# Tuning a minibinder against an archaeal histidine kinase

The target is a histidine kinase from Nitrososphaerota, or possibly a single domain of it. Its binding site is a largely helical surface bordered by loops, with a mix of hydrophobic and charged side chains.

Target sequence: MTTAIVIDDVDTVDVFCEYLDLKNIQVLGRGHNGKSAVELYEKYRPDVVFLDLMMPEYDGFYGLENIRKVNPDSKVVIITADLRDDTAKRLSDLKPNRVFIKPYDIDKITQLLEKI

The starting design, a 93-residue minibinder: MRRRPSGLRFSEEVVEAVIEAWEEIFREFGLEGDVEEMKEAVSSFKDKSAAEALRLTKSFLSRIVERNRLSKARARRFRREIKEALFSFFSLR

Predicted complex (target, then binder):
């Protein structure tokens, strides 16, 4: 069974986690910032991380960068509303496995999950 | 490309479609006696967010499962079918 952690601090994350459950993805934990993302990754070593960028204090860039230090082969999927040009440049340097822009197409996430 | 599955509000048409789909599931599980309560619950989804509707659904299903004393296996299948039907209305094409 594929395992995940979900790192986002908005209410709609409950819908996303329920969707993952319907797809037989086991959500091992939820975090609310980039620091909790790293802590949960170290604890659980999930098959995939779903990570928002725009979070207070420790953002998703912090989370992605530090998770990749823990495991360079970690699978990190970014889901974000941040459309700024400097965000795209920073992501191209950090090379997440996939980026979905909110509001996202759930069918595209389904397609990704079939390939993990 | 610009899909908004979790951002959709529940229109009257979507409420009716959910009621229709859930009624078939209730019938499959022998829960016809709870269909009117189900219709009332789903009607309350009108103008609510996906997150609110999901929260209300989980609470409602817990009451139905407990009242009807569904086995753990049947309850899991029932909850799953109900939620899958609900999510089909979140994933618009």

Every structure and binding effect described here is a computational prediction, with no measurement behind it. Each mutant is built from, and compared with, the best design so far, called the parent.

## F87H

Phe87, on the binder's helix 4, nestles among the target's Val15, Glu18, Tyr19 and Leu22. What is the expected affinity change with histidine in its place?

A decrease, and the mutant cannot be placed reliably on the target. Histidine keeps a flat ring but is smaller and more polar, probably a poor match for this mostly hydrophobic patch.

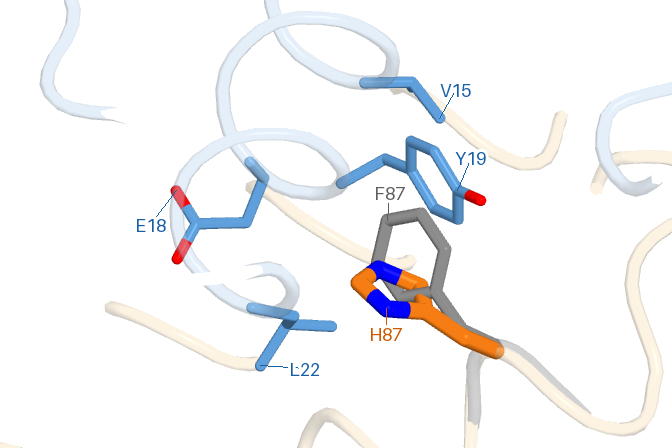
F87H overlaid on the parent's pose, with the old side chain in gray, the new one in orange, and target residues Val15, Glu18, Tyr19 and Leu22 in blue. In every panel, a dashed line is a polar contact in that particular model; some don't hold up in repeat predictions, and the text doesn't count them.

## A50L+L54Y

On the binder's helix 3, Ala50 grazes the target's Val15, while Leu54 rests against Val15 and Glu18. Would a mutant with leucine at 50 and tyrosine at 54 bind better or worse than the parent?

Worse, by prediction, with no dependable binding mode. Both side chains grow, so either may crowd the target helix.

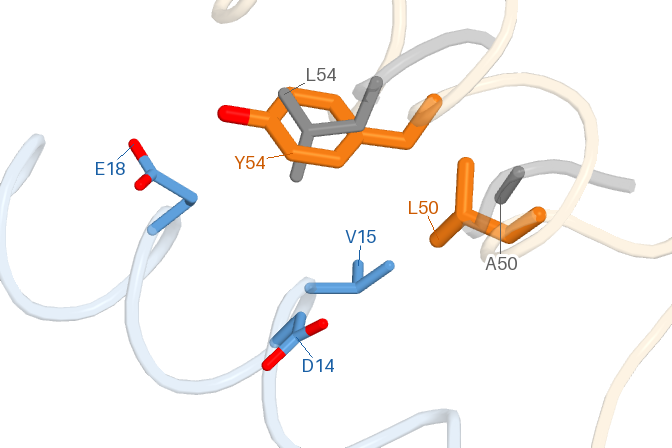
A50L+L54Y beside target residues Asp14, Val15 and Glu18.

## R80S+E84L

Arg80 and Glu84, on binder helix 4, both lean on the target's Leu22. Arg80 also hydrogen-bonds to that residue's backbone and to the target's Asn24. Is R80S+E84L a stronger binder?

No, it is predicted to be weaker, and its placement is uncertain. Serine is probably too short to make arginine's hydrogen bonds, although E84L may share the blame.

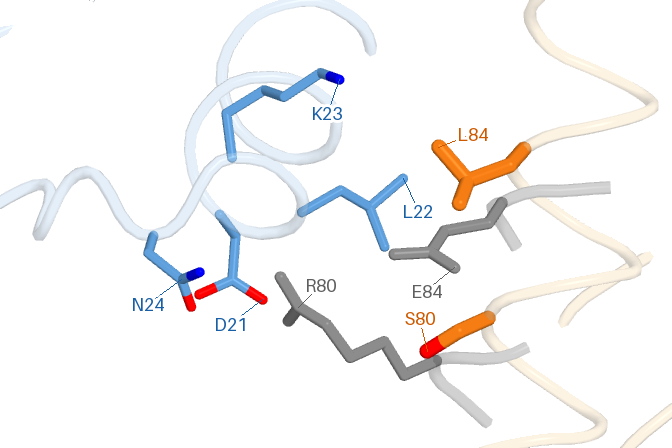
R80S+E84L with target residues Asp21, Leu22, Lys23 and Asn24.

## R93V

Arg93 ends the binder's C-terminal tail and has no lasting contact with the target. How is affinity expected to change with valine there?

Not to speak of, so the parent stays. Val93 finds no steady partner either. Elsewhere, binder Lys83 loses its packing against the target's Leu22, at no apparent cost.

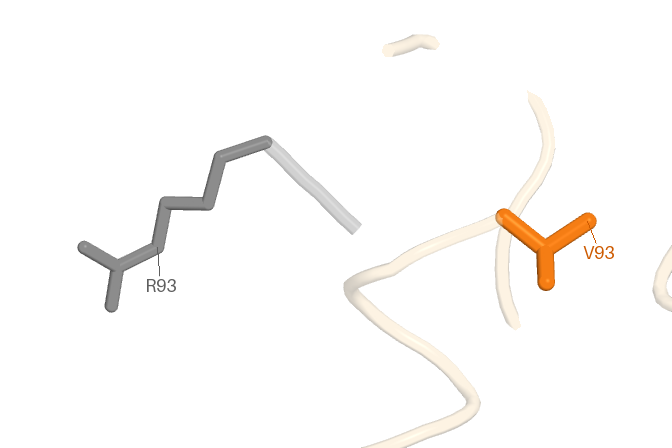
R93V with the parent overlaid on the mutant's pose, and no target residue near enough to draw.

## R4F+K83T

Arg4, in the binder's N-terminal loop, lies against the target's Pro103. Lys83, on binder helix 4, forms a salt bridge with the target's Glu18 and touches Leu22. Would R4F+K83T bind better or worse?

The prediction is worse, with no clear docking arrangement. Threonine cannot replace the salt bridge, a plausible cause, but its effect cannot be separated from that of R4F.

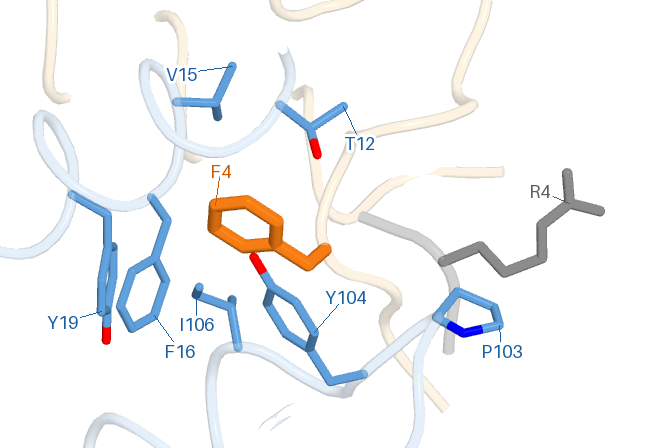
R4F overlaid on the parent's pose, with target residues including Tyr19, Pro103 and Tyr104.

## R80A+F87M

Binder Arg80 hydrogen-bonds to the target at Leu22 and Asn24, and binder Phe87 covers the patch from Val15 to Leu22. Do alanine at 80 and methionine at 87 make a stronger binder?

No, modelled binding is weaker, and no trustworthy complex emerges. Alanine's side chain cannot hydrogen-bond, and methionine, though hydrophobic, lacks a broad, rigid ring. Either loss could be responsible.

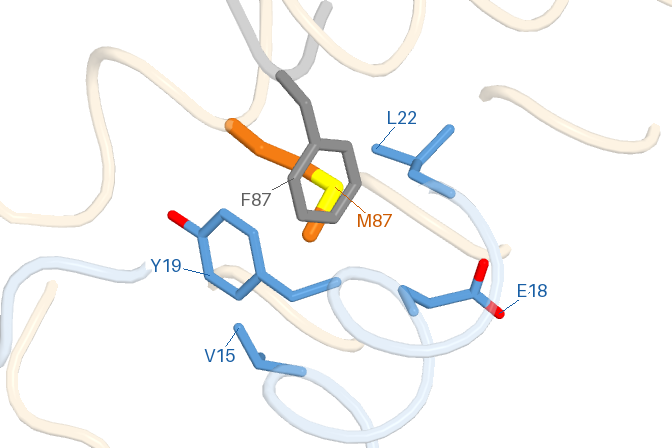
F87M among target residues Val15, Glu18, Tyr19 and Leu22.

## P5F

Pro5 sits in the binder's N-terminal loop without consistently touching the target. What is the expected affinity change for phenylalanine here?

Essentially none, and the mutation is not kept. Phe5 only brushes the target's Thr12, presumably burying too little surface to matter.

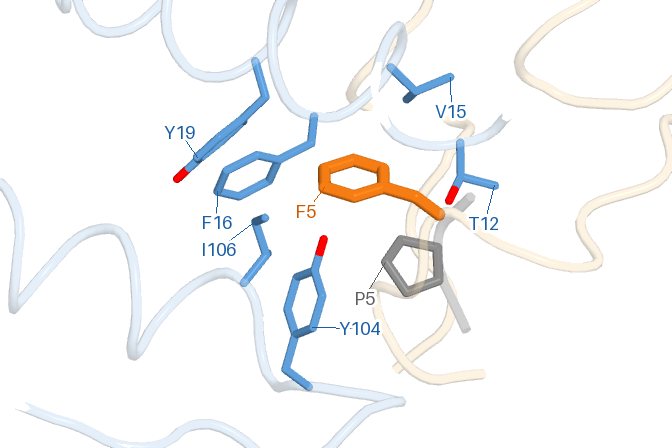
P5F with the parent overlaid on the mutant's pose, near target residues including Thr12, Phe16 and Tyr104.

## L54M+F87L

Binder residues Leu54 and Phe87 both contact the target's Val15 and Glu18, and Phe87 also reaches Tyr19 and Leu22. Would L54M+F87L bind better or worse than the parent?

Worse, according to the prediction, which leaves the binding geometry unresolved. Both replacements are hydrophobic, suggesting that shape matters too at one or both positions.

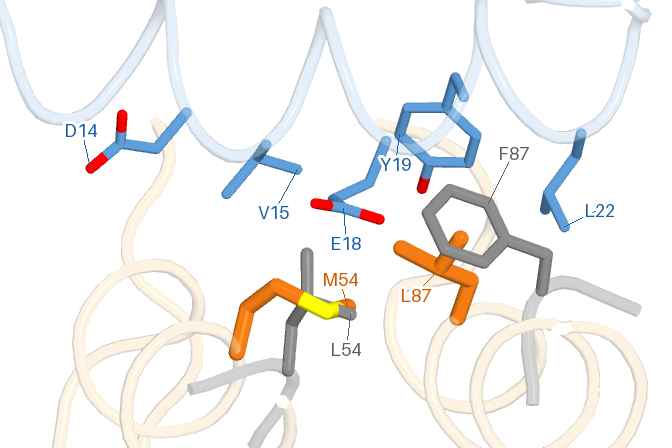
L54M+F87L with target residues Asp14, Val15, Glu18, Tyr19 and Leu22.

## K58E

Lys58, on binder helix 3, forms a salt bridge with the target's Glu18. Is the glutamate mutant a stronger binder?

No, it is computed to be weaker, with no convincing fit to the target. Reversing the charge probably turns attraction to Glu18 into repulsion.

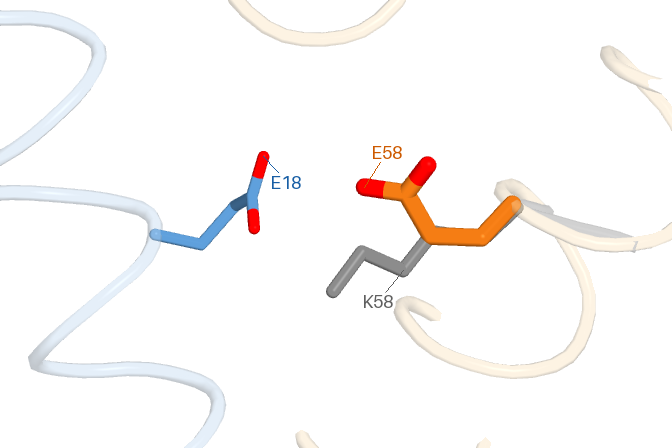
K58E overlaid on the parent's pose, next to the target's Glu18.

## R80F+E84A

Binder Arg80 and Glu84 both touch the target's Leu22, with the arginine adding hydrogen bonds near the end of that target helix. What should happen to affinity with phenylalanine at 80 and alanine at 84?

A predicted decrease, with the mutant's position left in doubt. Phenylalanine offers bulk but cannot supply those hydrogen bonds. Their loss would fit the serine and alanine results too, though each of these mutants carries a second mutation.

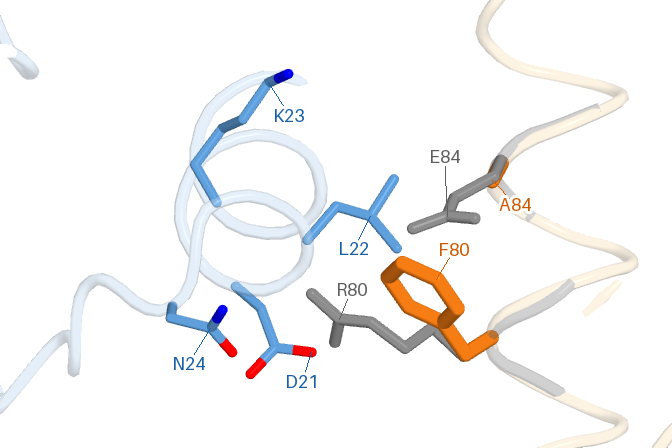
R80F+E84A overlaid on the parent's pose, with target residues Asp21, Leu22, Lys23 and Asn24.

## R93S

The binder's terminal Arg93 has no regular partner on the target. Would a serine mutant bind better or worse?

Better, by prediction, and it becomes the new parent. Ser93 makes no persistent contact either, but binder Arg55 gains a salt bridge with the target's Asp11. Removing the positive charge seems insufficient as an explanation, since valine does that too. The contacts do not show why serine helps.

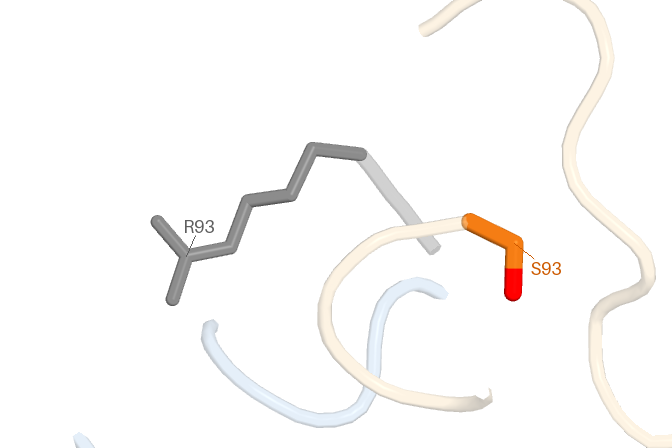
R93S with the parent overlaid on the mutant's pose, and no target residue within drawing range.

## F87V

In the new parent, binder Phe87 still meets the target's Val15, Glu18, Tyr19 and Leu22. Does valine there make a stronger binder?

No, predicted binding is far weaker, and no reliable complex is found. A short, branched side chain probably cannot span the surface that the ring covers.

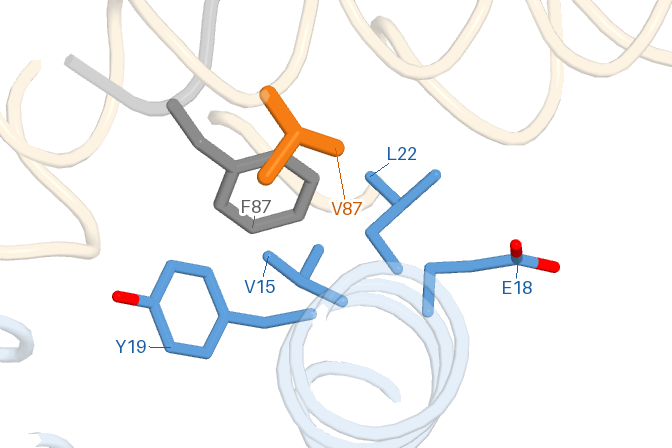
F87V facing target residues Val15, Glu18, Tyr19 and Leu22.

## F90M+S91V

In the parent's tail, Phe90 now just skims the target's Ile106, and Ser91 has no stable contact. What is the expected affinity change for F90M+S91V?

An increase, so both mutations join R93S in the parent. Met90 lightly touches the target's Val15 and Ile106, while Val91 grazes Pro103 and Tyr104. The tail may sit more comfortably on this hydrophobic surface, but the contacts are faint and neither mutation can be credited alone.

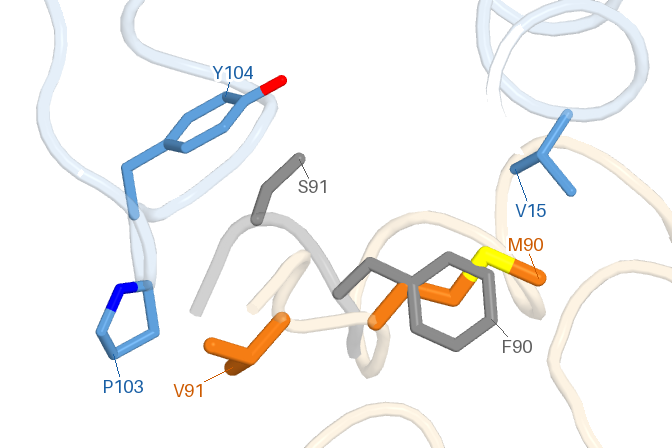
F90M+S91V with the parent overlaid on the mutant's pose, beside target residues Val15, Pro103 and Tyr104.

## P5N+F87R

Binder Pro5 now rests on the target's Ala81, and binder Phe87 reaches Ile106 as well as Val15, Glu18, Tyr19 and Leu22. Would P5N+F87R bind better or worse than this parent?

Far worse in the prediction, with no credible placement. Burying a charged arginine in a hydrophobic patch is the likely problem, given the other results at 87, although P5N may contribute.

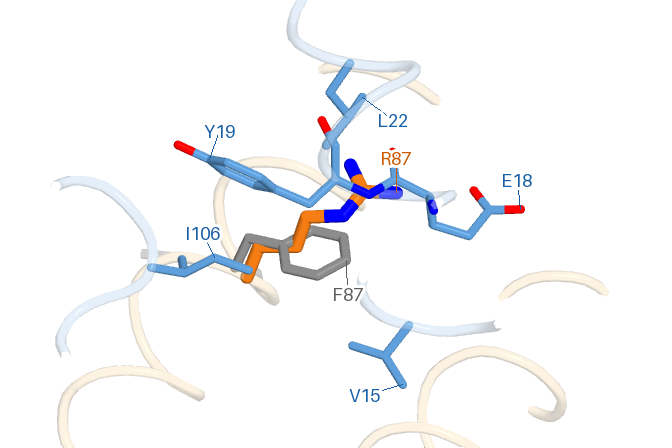
F87R overlaid on the parent's pose, with target residues Val15, Glu18, Tyr19, Leu22 and Ile106.

## F87A

Binder Phe87 touches both the target's Val15-to-Leu22 patch and its Ile106. Is a mutant with alanine here a stronger binder?

No, it is predicted to be much weaker, and where it would sit is unclear. Trimming the ring to a methyl group probably leaves a hollow in the middle of the interface.

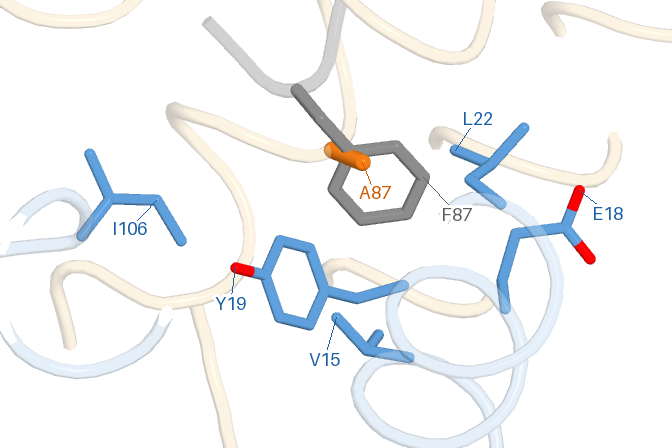
F87A amid target residues Val15, Glu18, Tyr19, Leu22 and Ile106.

## K58R

Binder Lys58 lies against the target's Glu18 and pairs with its charge. What is the expected affinity change on swapping lysine for arginine?

A large increase, and this mutant becomes the parent. Arg58 forms salt bridges with both Asp14 and Glu18 of the target. The binder also gains packing, from Leu54 onto Asp14 and from Lys83 onto Glu18.

Arginine's broad guanidinium group seems able to span acidic residues one helical turn apart, where lysine engages only Glu18. A preference for positive charge here would also explain the result for K58E.

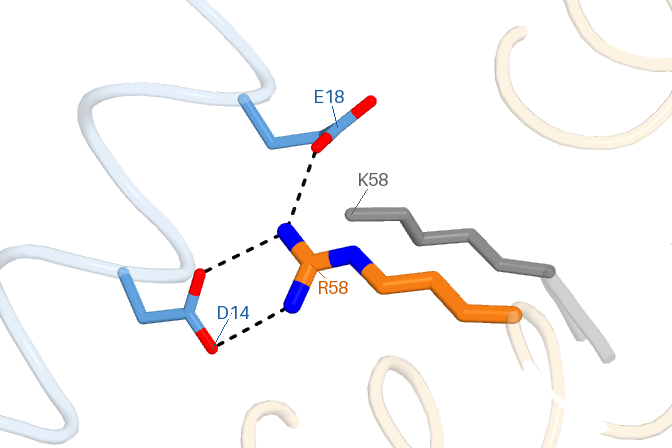
K58R with target residues Asp14 and Glu18.

## R4K

In this parent, Arg4 of the N-terminal loop no longer holds a contact with the target. Would the lysine mutant bind better or worse?

Neither: predicted binding is about the same, and the parent is retained. Lys4 also stays unengaged, so a swap that preserves charge probably has little to act on.

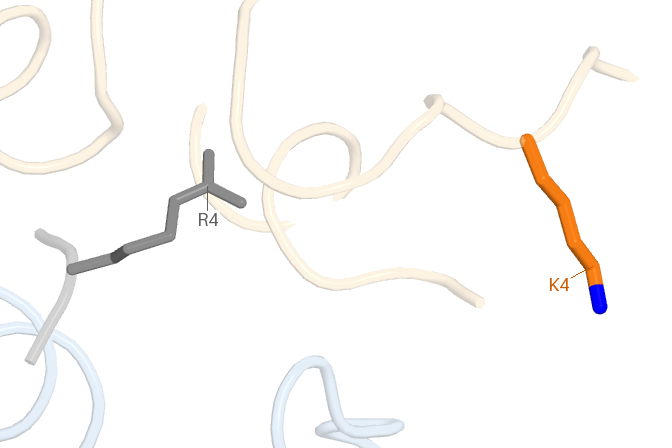
R4K with the parent overlaid on the mutant's pose, and no target residue close enough to show.

## The best design: K58R+F90M+S91V+R93S

The final sequence: MRRRPSGLRFSEEVVEAVIEAWEEIFREFGLEGDVEEMKEAVSSFKDKSAAEALRLTRSFLSRIVERNRLSKARARRFRREIKEALFSFMVLS

This design is predicted to bind far better than the starting one, and its interface is modelled with confidence. Helices 3 and 4 hold the target helix that carries Asp11 through Leu22, while the tail lies along the target's loop at Pro103 and Tyr104.

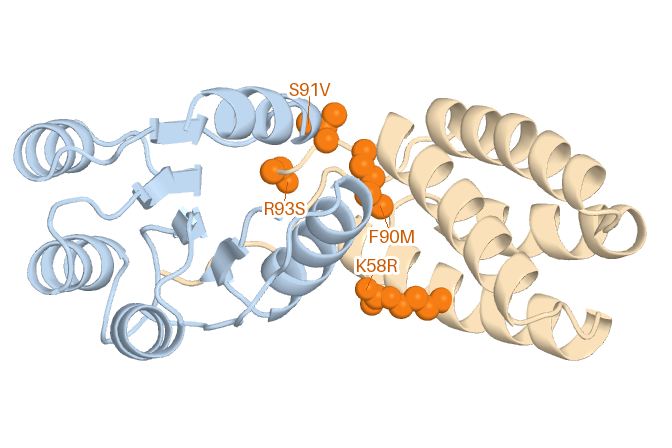
The final complex, with the target in pale blue, the binder in pale orange, and the side chains that differ from the start as orange spheres.

## What this target wants from a binder

The predictions favor a phenylalanine at binder position 87, set against the target's Val15, Glu18, Tyr19 and Leu22. Histidine weakens predicted binding, and valine or alanine weakens it greatly. Methionine, leucine and arginine also fare worse, though only tested alongside other mutations.

Beside that anchor, they favor positive charges facing the target's acidic stripe: binder Arg55 for Asp11, Lys83 for Glu18, and especially Arg58 for Asp14 and Glu18 together. With evidence only from paired mutations, they also favor keeping binder Ala50 and Leu54 against the target's Val15, and binder Arg80 and Glu84 against its Leu22.

In the binder's tail, Met90 with Val91, plus Ser93, is preferred, possibly for indirect reasons. In the final model it is binder Leu92 that makes a backbone hydrogen bond with the target's Tyr104 and packs against Tyr104 and Ile106, while Ser93 rests on Pro103.

The predictions argue against a small or polar residue at 87 and a negative charge at 58, and more tentatively against added bulk at 50 and 54 or the loss of the long, basic side chains at 80 and 83.